# Tuning a minibinder against a DUF3168 protein

The target was a DUF3168 domain-containing protein from Actinomycetes, possibly a single domain of it. The site was a face of strands bordered by loops, which the 94-residue minibinder met mainly through helices 3 and 4. All structures and binding effects here were computed, not measured.

Target sequence: MSFLPHTELVAIAWLKGVPGIPDGAVGTTLPADSSAWPDGFLQIGVVGGSKHRDVPQHQPVVQVDCWAANPSGAKPPWGKANQLAERICRHCYGGVDDALPVQREVTLPDGYQAARVQSAYVVTEPRRIPSDEARYARYSLDLQLFWVAV

Starting binder: GLDGIIEKLYEKSRRDGLSEEIQKKLKEFEKIIKELIKKYKDFDPKIIKQLVENLYNQVIDFPKLGVSSEKTKKWIRDNGDFLFEIKIKQAKRR

Predicted complex (target, then binder):
Amino acid sequence: MSFLPHTELVAIAWLKGVPGIPDGAVGTTLPADSSAWPDGFLQIGVVGGSKHRDVPQHQPVVQVDCWAANPSGAKPPWGKANQLAERICRHCYGGVDDALPVQREVTLPDGYQAARVQSAYVVTEPRRIPSDEARYARYSLDLQLFWVAV
Amino acid sequence: GLDGIIEKLYEKSRRDGLSEEIQKKLKEFEKIIKELIKKYKDFDPKIIKQLVENLYNQVIDFPKLGVSSEKTKKWIRDNGDFLFEIKIKQAKRR
């Protein structure tokens, strides 16, 4: 018996496939110790969207927080955080002469139906999010995924 | 032109090996797809072709999932403008 995958699993799996995203650097919870994410971290949360009423396509909106840390620095590493966010945007956008992102089946844990992400869109452009911790930088964007279970 | 873009979709459906049933359903969607394309005909034709192909790739999954042609047309109406507008905006970034 296979379970229908939930949005967080699909989003994490899709984001792991974006070129330049560090291994193990995508999840719903930011590890407390930044040594666990030395090249950055993508923290995701579902903030909206729904399944279409008439087709079995999910259209969630996922907030993606792109974190970077500079443990020894006096100022936040905004450039690193921005670079993670722009890798996601570049993967979604393509160029005039480039192919748009193609449909992609994503790898999910055992026990789940496969998922096919049919398209992805940046619906809110990356922006800085102020932090209480001066050594951390965060850029946030909203990503809308259109996906089906297969 | 518009007819050229639609013709390429039919060629693609044959190359993709889609069943005769799905190919017939694409013809049912032709009018609604053409109406959508007309709204954006002044944009770069390469972008419009890519957008139409993206729409096609989503739409051809729906018959495989048991979705009727009428529900698919509703989906195109509900999502078409958003998908074109956001993708045109996104395609201008690099």

Each candidate added mutations to the best binder so far, the current lead, and was compared with it.

## The strand face and its surroundings

Leu83→Phe was predicted to make the binder associate more readily, and became the current lead. Both side chains packed against target Tyr121 and Phe146, so a phenyl ring probably fitted these aromatic neighbours better.

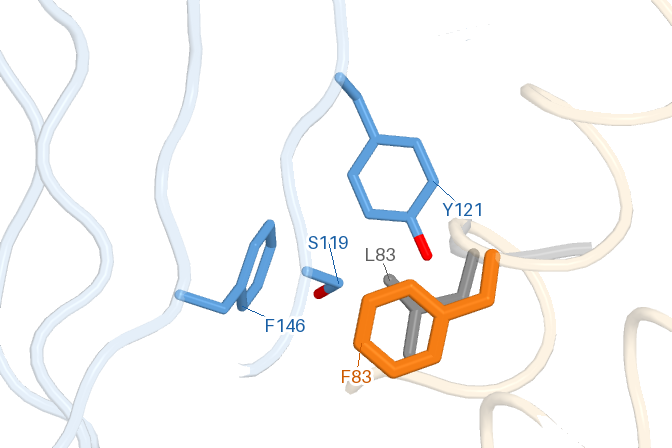
Leu83→Phe (old side chain gray, new orange) beside target Ser119, Tyr121 and Phe146 (blue). The close-ups each come from a single predicted structure, whose polar contacts are dashed; the discussion ignores those that don't recur across predictions.

Gln58→Ile with Lys87→Asp made for a far better predicted binder, and both were carried forward. Ile58 gave up hydrogen bonds to target Gln57 and Ser119 but kept its packing and backbone bond with Gln118. Asp87 lost lysine's bond to the target's Tyr93 backbone. A nonpolar residue may suit position 58, but the credit could not be divided.

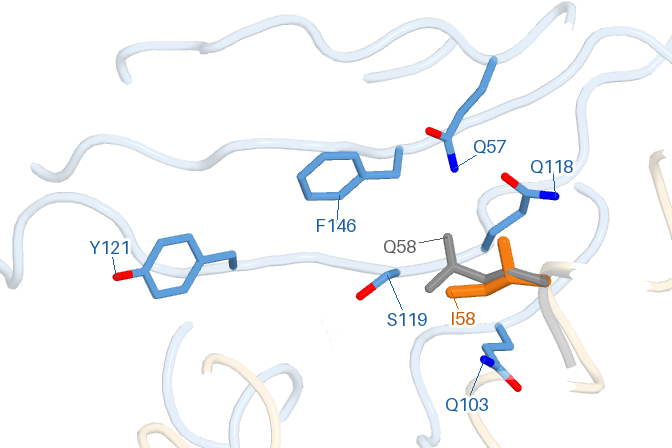
Gln58→Ile near target Gln57, Gln118 and Ser119.

Ile47→Arg with Lys71→Gln was predicted to reduce affinity sharply. Arg47 lost a faint contact with target Val96, Gln71 only grazed the target's Asp54, where lysine had packed, and the binder shifted. Removing a positive charge beside that acid may have hurt.

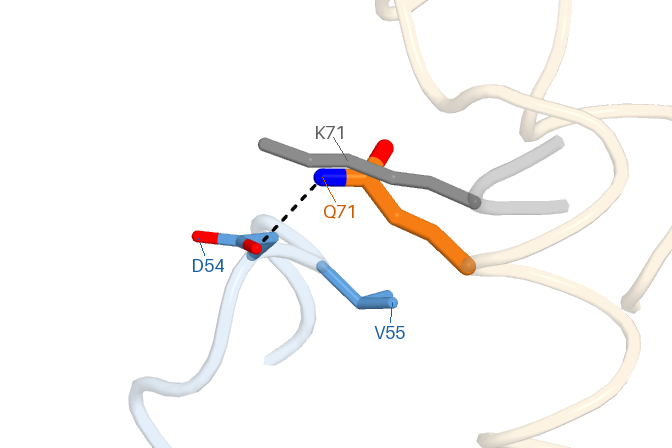
Lys71→Gln near target Asp54 and Val55.

With Phe83→Trp, modelled association was much poorer. Tryptophan still packed on target Ser119 and Phe146, but binder Gln90 and Arg93 lost hydrogen bonds to the target's backbone. The larger ring perhaps nudged helix 4 away.

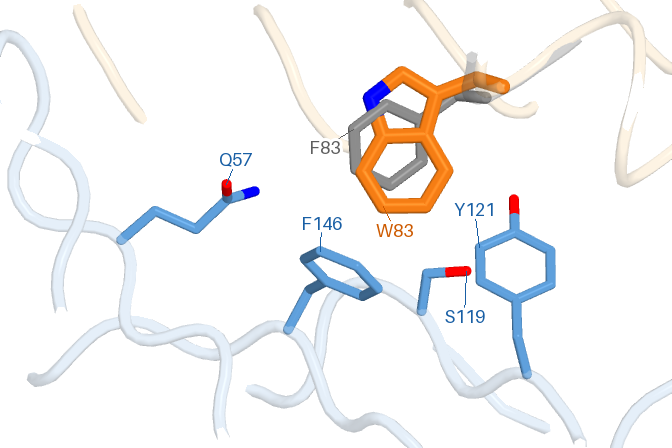
Phe83→Trp among target Gln57, Ser119, Tyr121 and Phe146.

## Helix 3 and its neighbours on helix 4

Asn54→Val gave a far worse binder in the model. Asparagine had packed on target Leu100 and made a backbone hydrogen bond with Gln103, whereas valine lay against Ser119 in a shifted pose. This spot apparently preferred a small polar side chain to a branched hydrophobe.

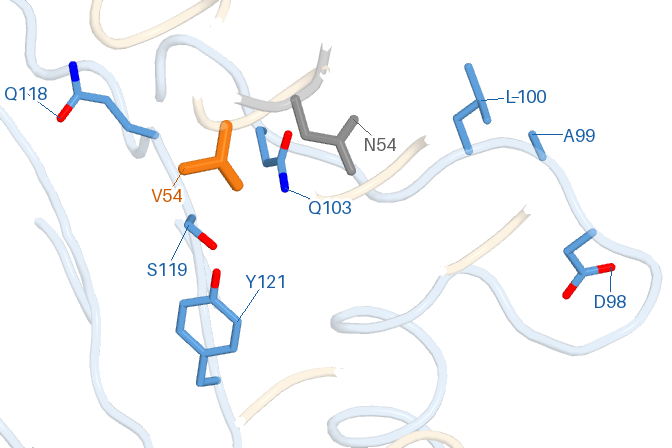
Asn54→Val near target Leu100, Gln103 and Ser119.

Phe83→Val with Arg93→Trp lowered predicted affinity. Valine hardly reached target Phe146, while tryptophan forfeited arginine's salt bridge to target Glu125 and found no lasting partner. Either loss could explain it.

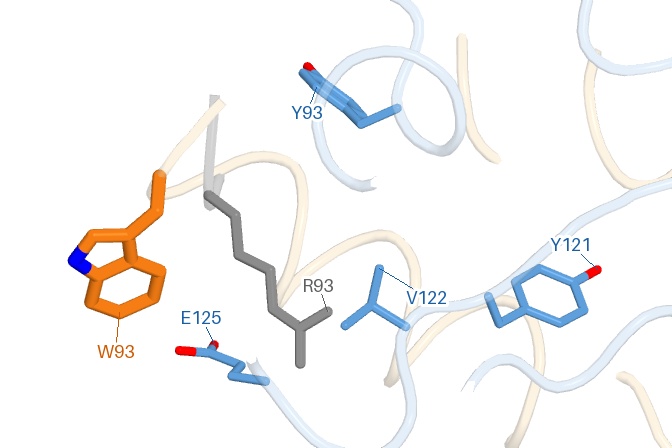
Arg93→Trp near target Tyr93, Val122 and Glu125.

Phe62→Trp with Leu65→Ala was expected to associate far less readily. Trp62 added target Pro56 and Val148 to phenylalanine's partners, Val55 and Gln57, while Ala65 kept Pro56 but lost Val148. Extra bulk at one position seemingly could not replace leucine's reach at the other.

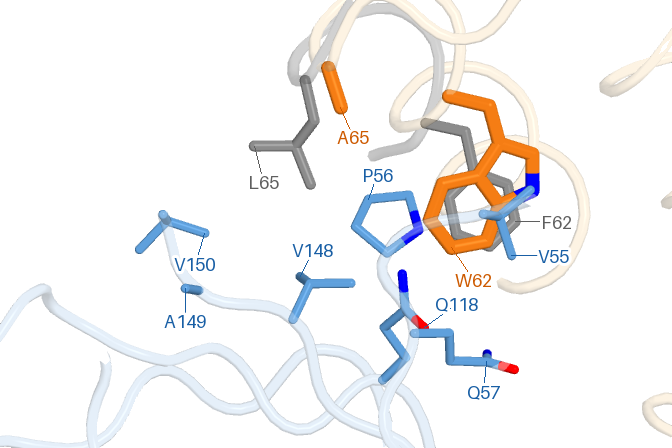
Phe62→Trp and Leu65→Ala near target Val55, Pro56, Gln57 and Val148.

Phe62→Trp with Lys71→His also made for a much worse computed binder. Both kept their partners, and histidine added a hydrogen bond to the target's Asp54 backbone. However, binder Ile58 and Asp61 lost their bonds to target Gln118. Tryptophan was the common suspect in these two candidates, though never tested alone.

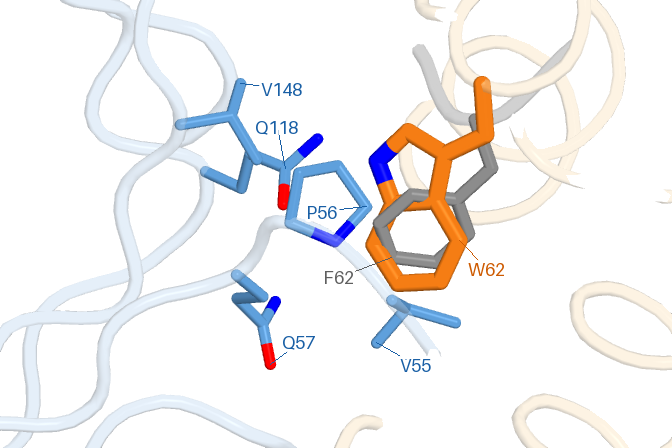
Phe62→Trp near target Val55, Pro56, Gln57 and Gln118.

## The edges of the site and helix 4

Ile47→Phe with Lys89→Tyr was predicted to cut affinity heavily. Neither ring settled on the target, lysine's hydrogen bond to target Tyr121 disappeared, and the binder moved. Large hydrophobic groups generally offer little without a surface to cover.

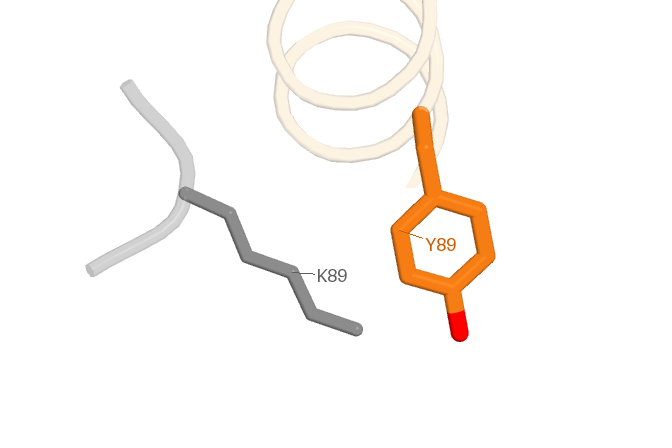
Lys89→Tyr, with the old binder overlaid on the new pose and no target residue close enough to draw.

Gln50→Trp with Ala91→Trp left modelled association about the same, so the current lead stayed. Gln50 had packed on target Val96 and Ala91 had brushed it, but neither tryptophan made a stable contact. These edge positions seemed to tolerate bulk without profiting from it.

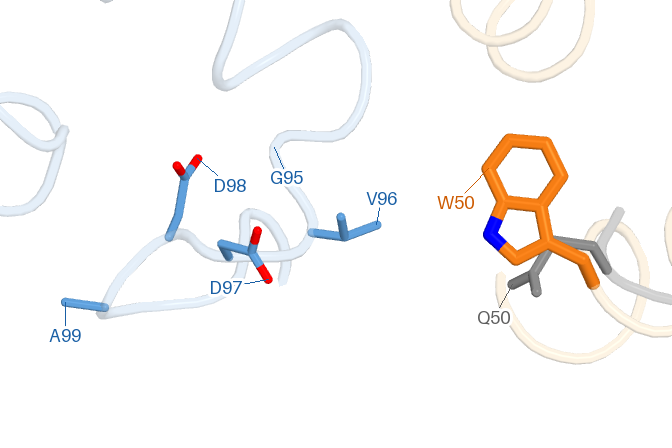
Gln50→Trp beside the target loop from Gly95 to Ala99.

Phe82→Val with Arg94→Ala produced a far worse predicted binder. Valine no longer reached target Phe146, and alanine kept target Tyr93 but lost Gly94. Both side chains were probably too short, though their shares could not be separated.

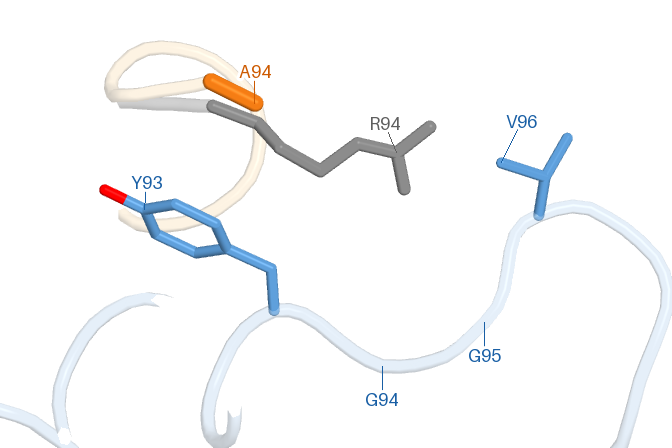
Arg94→Ala near target Tyr93, Gly94 and Val96.

Ile47→Ala with Ile86→Tyr reduced computed affinity. Ala47 lost a light touch on target Val96. Tyr86 still packed on target Tyr121 and added a hydrogen bond to the Val122 backbone, but binder Lys89 lost its bond to that same Tyr121. The ring may have crowded its neighbours.

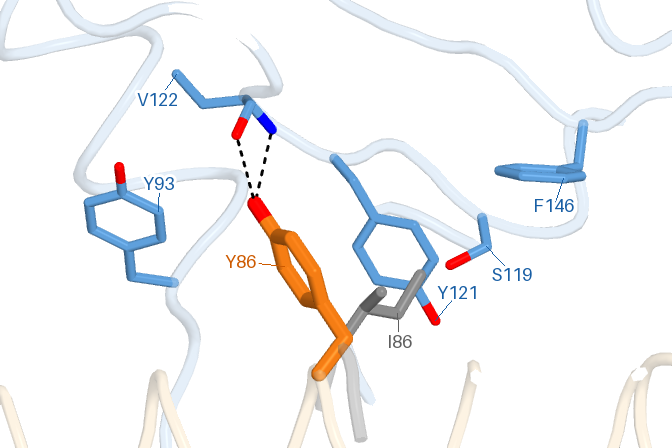
Ile86→Tyr near target Tyr121, Val122 and Phe146.

Asn79→Gln with Arg93→Lys was predicted to associate more readily, and became the current lead. Asparagine had only skimmed target His52, while the longer glutamine packed on it and hydrogen-bonded to target Gln59. Lysine dropped arginine's bond to the target's Val122 backbone but kept the Glu125 salt bridge and Tyr93 packing. Glutamine's reach was a plausible cause, but was not isolated.

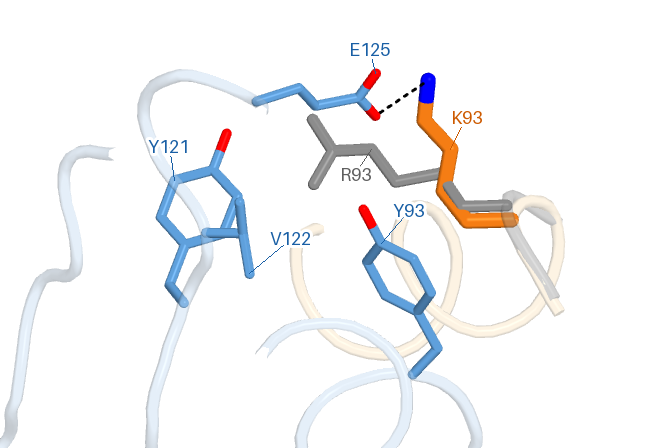
Arg93→Lys near target Tyr93, Val122 and Glu125.

Phe83→Asn with Ala91→Leu made a much worse binder by prediction. Asparagine barely met target Ser119 and Phe146, and leucine lost alanine's packing on target Val96. A small polar group probably left the aromatic patch poorly covered.

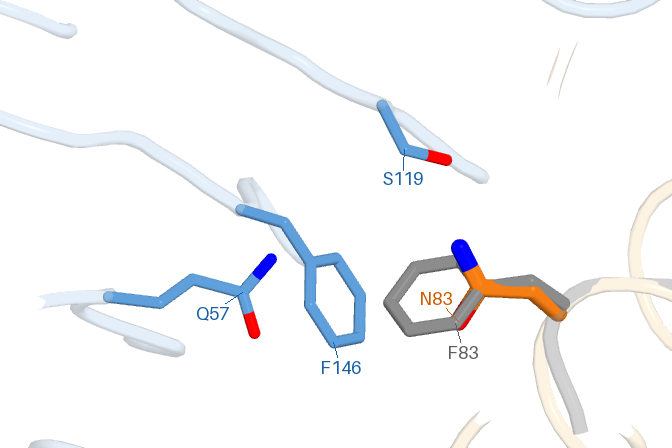
Phe83→Asn near target Gln57, Ser119 and Phe146.

Phe82→Arg with Ile86→Thr was expected to weaken affinity greatly. Arginine lost target Phe146, threonine moved from target Tyr121 to Val123, and the binder repositioned. Making both residues polar likely undermined the hydrophobic face of helix 4.

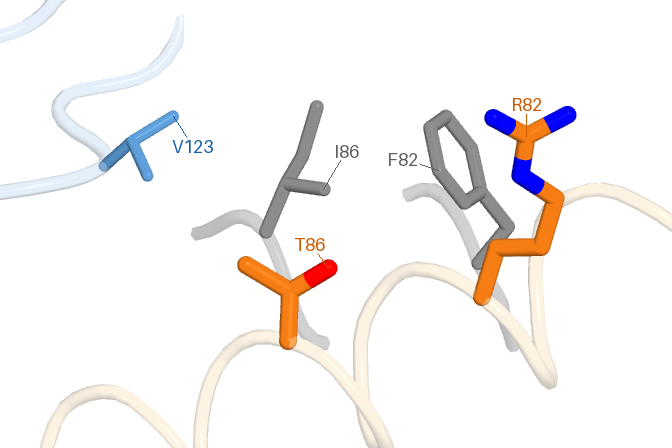
Phe82→Arg and Ile86→Thr near target Val123, with the old binder overlaid on the new pose.

## The middle of helix 3 and its partners

Ile58→Gln with Gln90→Asn associated far less readily in the model. Gln58 regained its hydrogen bond to target Gln57. Gln90 had bonded to the backbone of target Cys92, Ala120 and Val122, but Asn90 engaged only Tyr93. The shorter amide probably fell short, although undoing Ile58 may also have contributed.

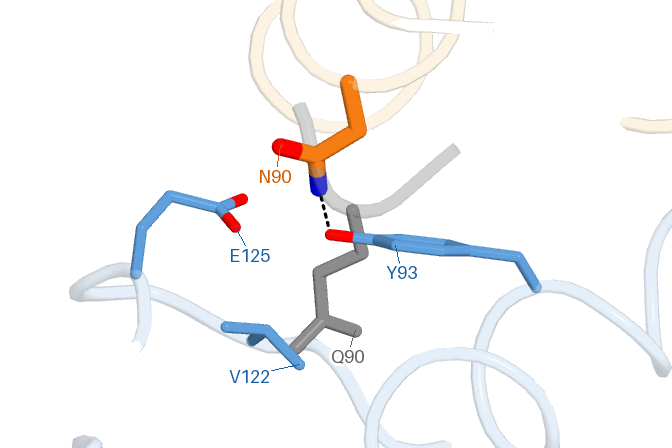
Gln90→Asn near target Tyr93, Val122 and Glu125, with the old binder overlaid on the new pose.

Ile58→Tyr with Phe83→Leu gave a far worse computed binder. Tyr58 added packing on target Ser119 and Phe146 and hydrogen bonds to Ser119 and Tyr121, while Leu83 kept only Phe146. Tyrosine's new contacts did not explain the drop, but restoring leucine reversed a change that had helped on its own.

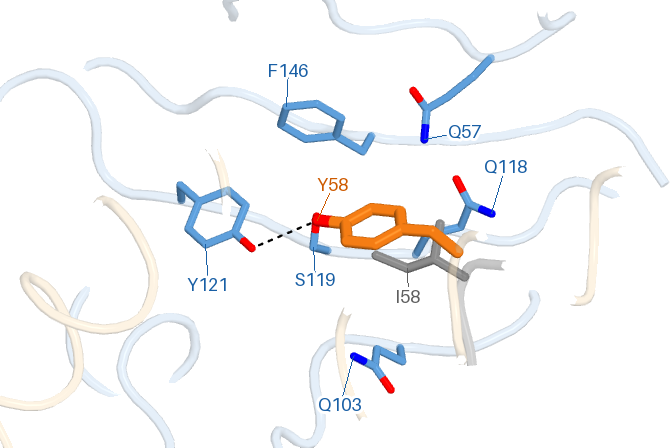
Ile58→Tyr among target Gln118, Ser119, Tyr121 and Phe146.

Phe62→Tyr was predicted to reduce affinity steeply. Phenylalanine had rested on target Val55 and Gln57, whereas tyrosine held no consistent contact and the pose changed. There was probably no room or partner for the added hydroxyl.

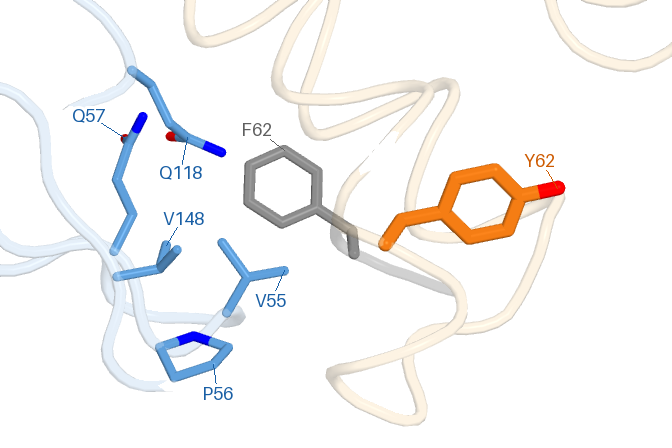
Phe62→Tyr near target Val55, Pro56 and Gln57.

## What the target wants

The best design carried Gln58→Ile, Asn79→Gln, Leu83→Phe, Lys87→Asp and Arg93→Lys. It was predicted to bind far better than the start, with a confidently modelled interface.

Final binder: GLDGIIEKLYEKSRRDGLSEEIQKKLKEFEKIIKELIKKYKDFDPKIIKQLVENLYNIVIDFPKLGVSSEKTKKWIRDQGDFFFEIDIKQAKKR

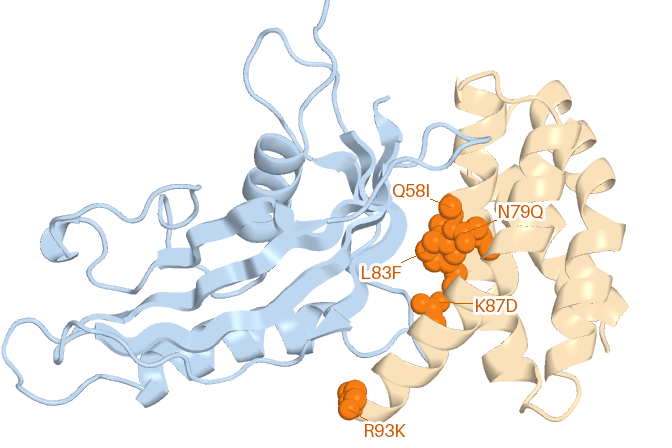
The final complex, with the target pale blue, the binder pale orange and the side chains changed from the start as orange spheres.

The predictions favored closely fitted nonpolar side chains at the centre. Binder Phe82, Phe83 and Ile86 covered the target's Phe146 and Tyr121 patch. Binder Phe62, Leu65 and Trp75 lay along the target loop from Val55 to Gln57, with Ile58 nearby on target Gln118. Single mutations most clearly supported phenylalanine at binder positions 62 and 83 and asparagine at 54.

Around that centre, the models favored polar groups long enough to reach their partners, although this evidence came from paired mutations. Binder Gln79 reached target Gln59, Gln90 the target's backbone, and Lys89 target Tyr121. Positive residues at binder positions 71 and 93 faced target Asp54 and Glu125. Binder Asp61, never mutated, paired with target Arg116.

The predictions argued against larger rings at binder positions 62 and 83, valine at 54, small or polar replacements at 82 and 83, and shortening Leu65 or Gln90. Aromatic residues added at the edges brought no predicted gain.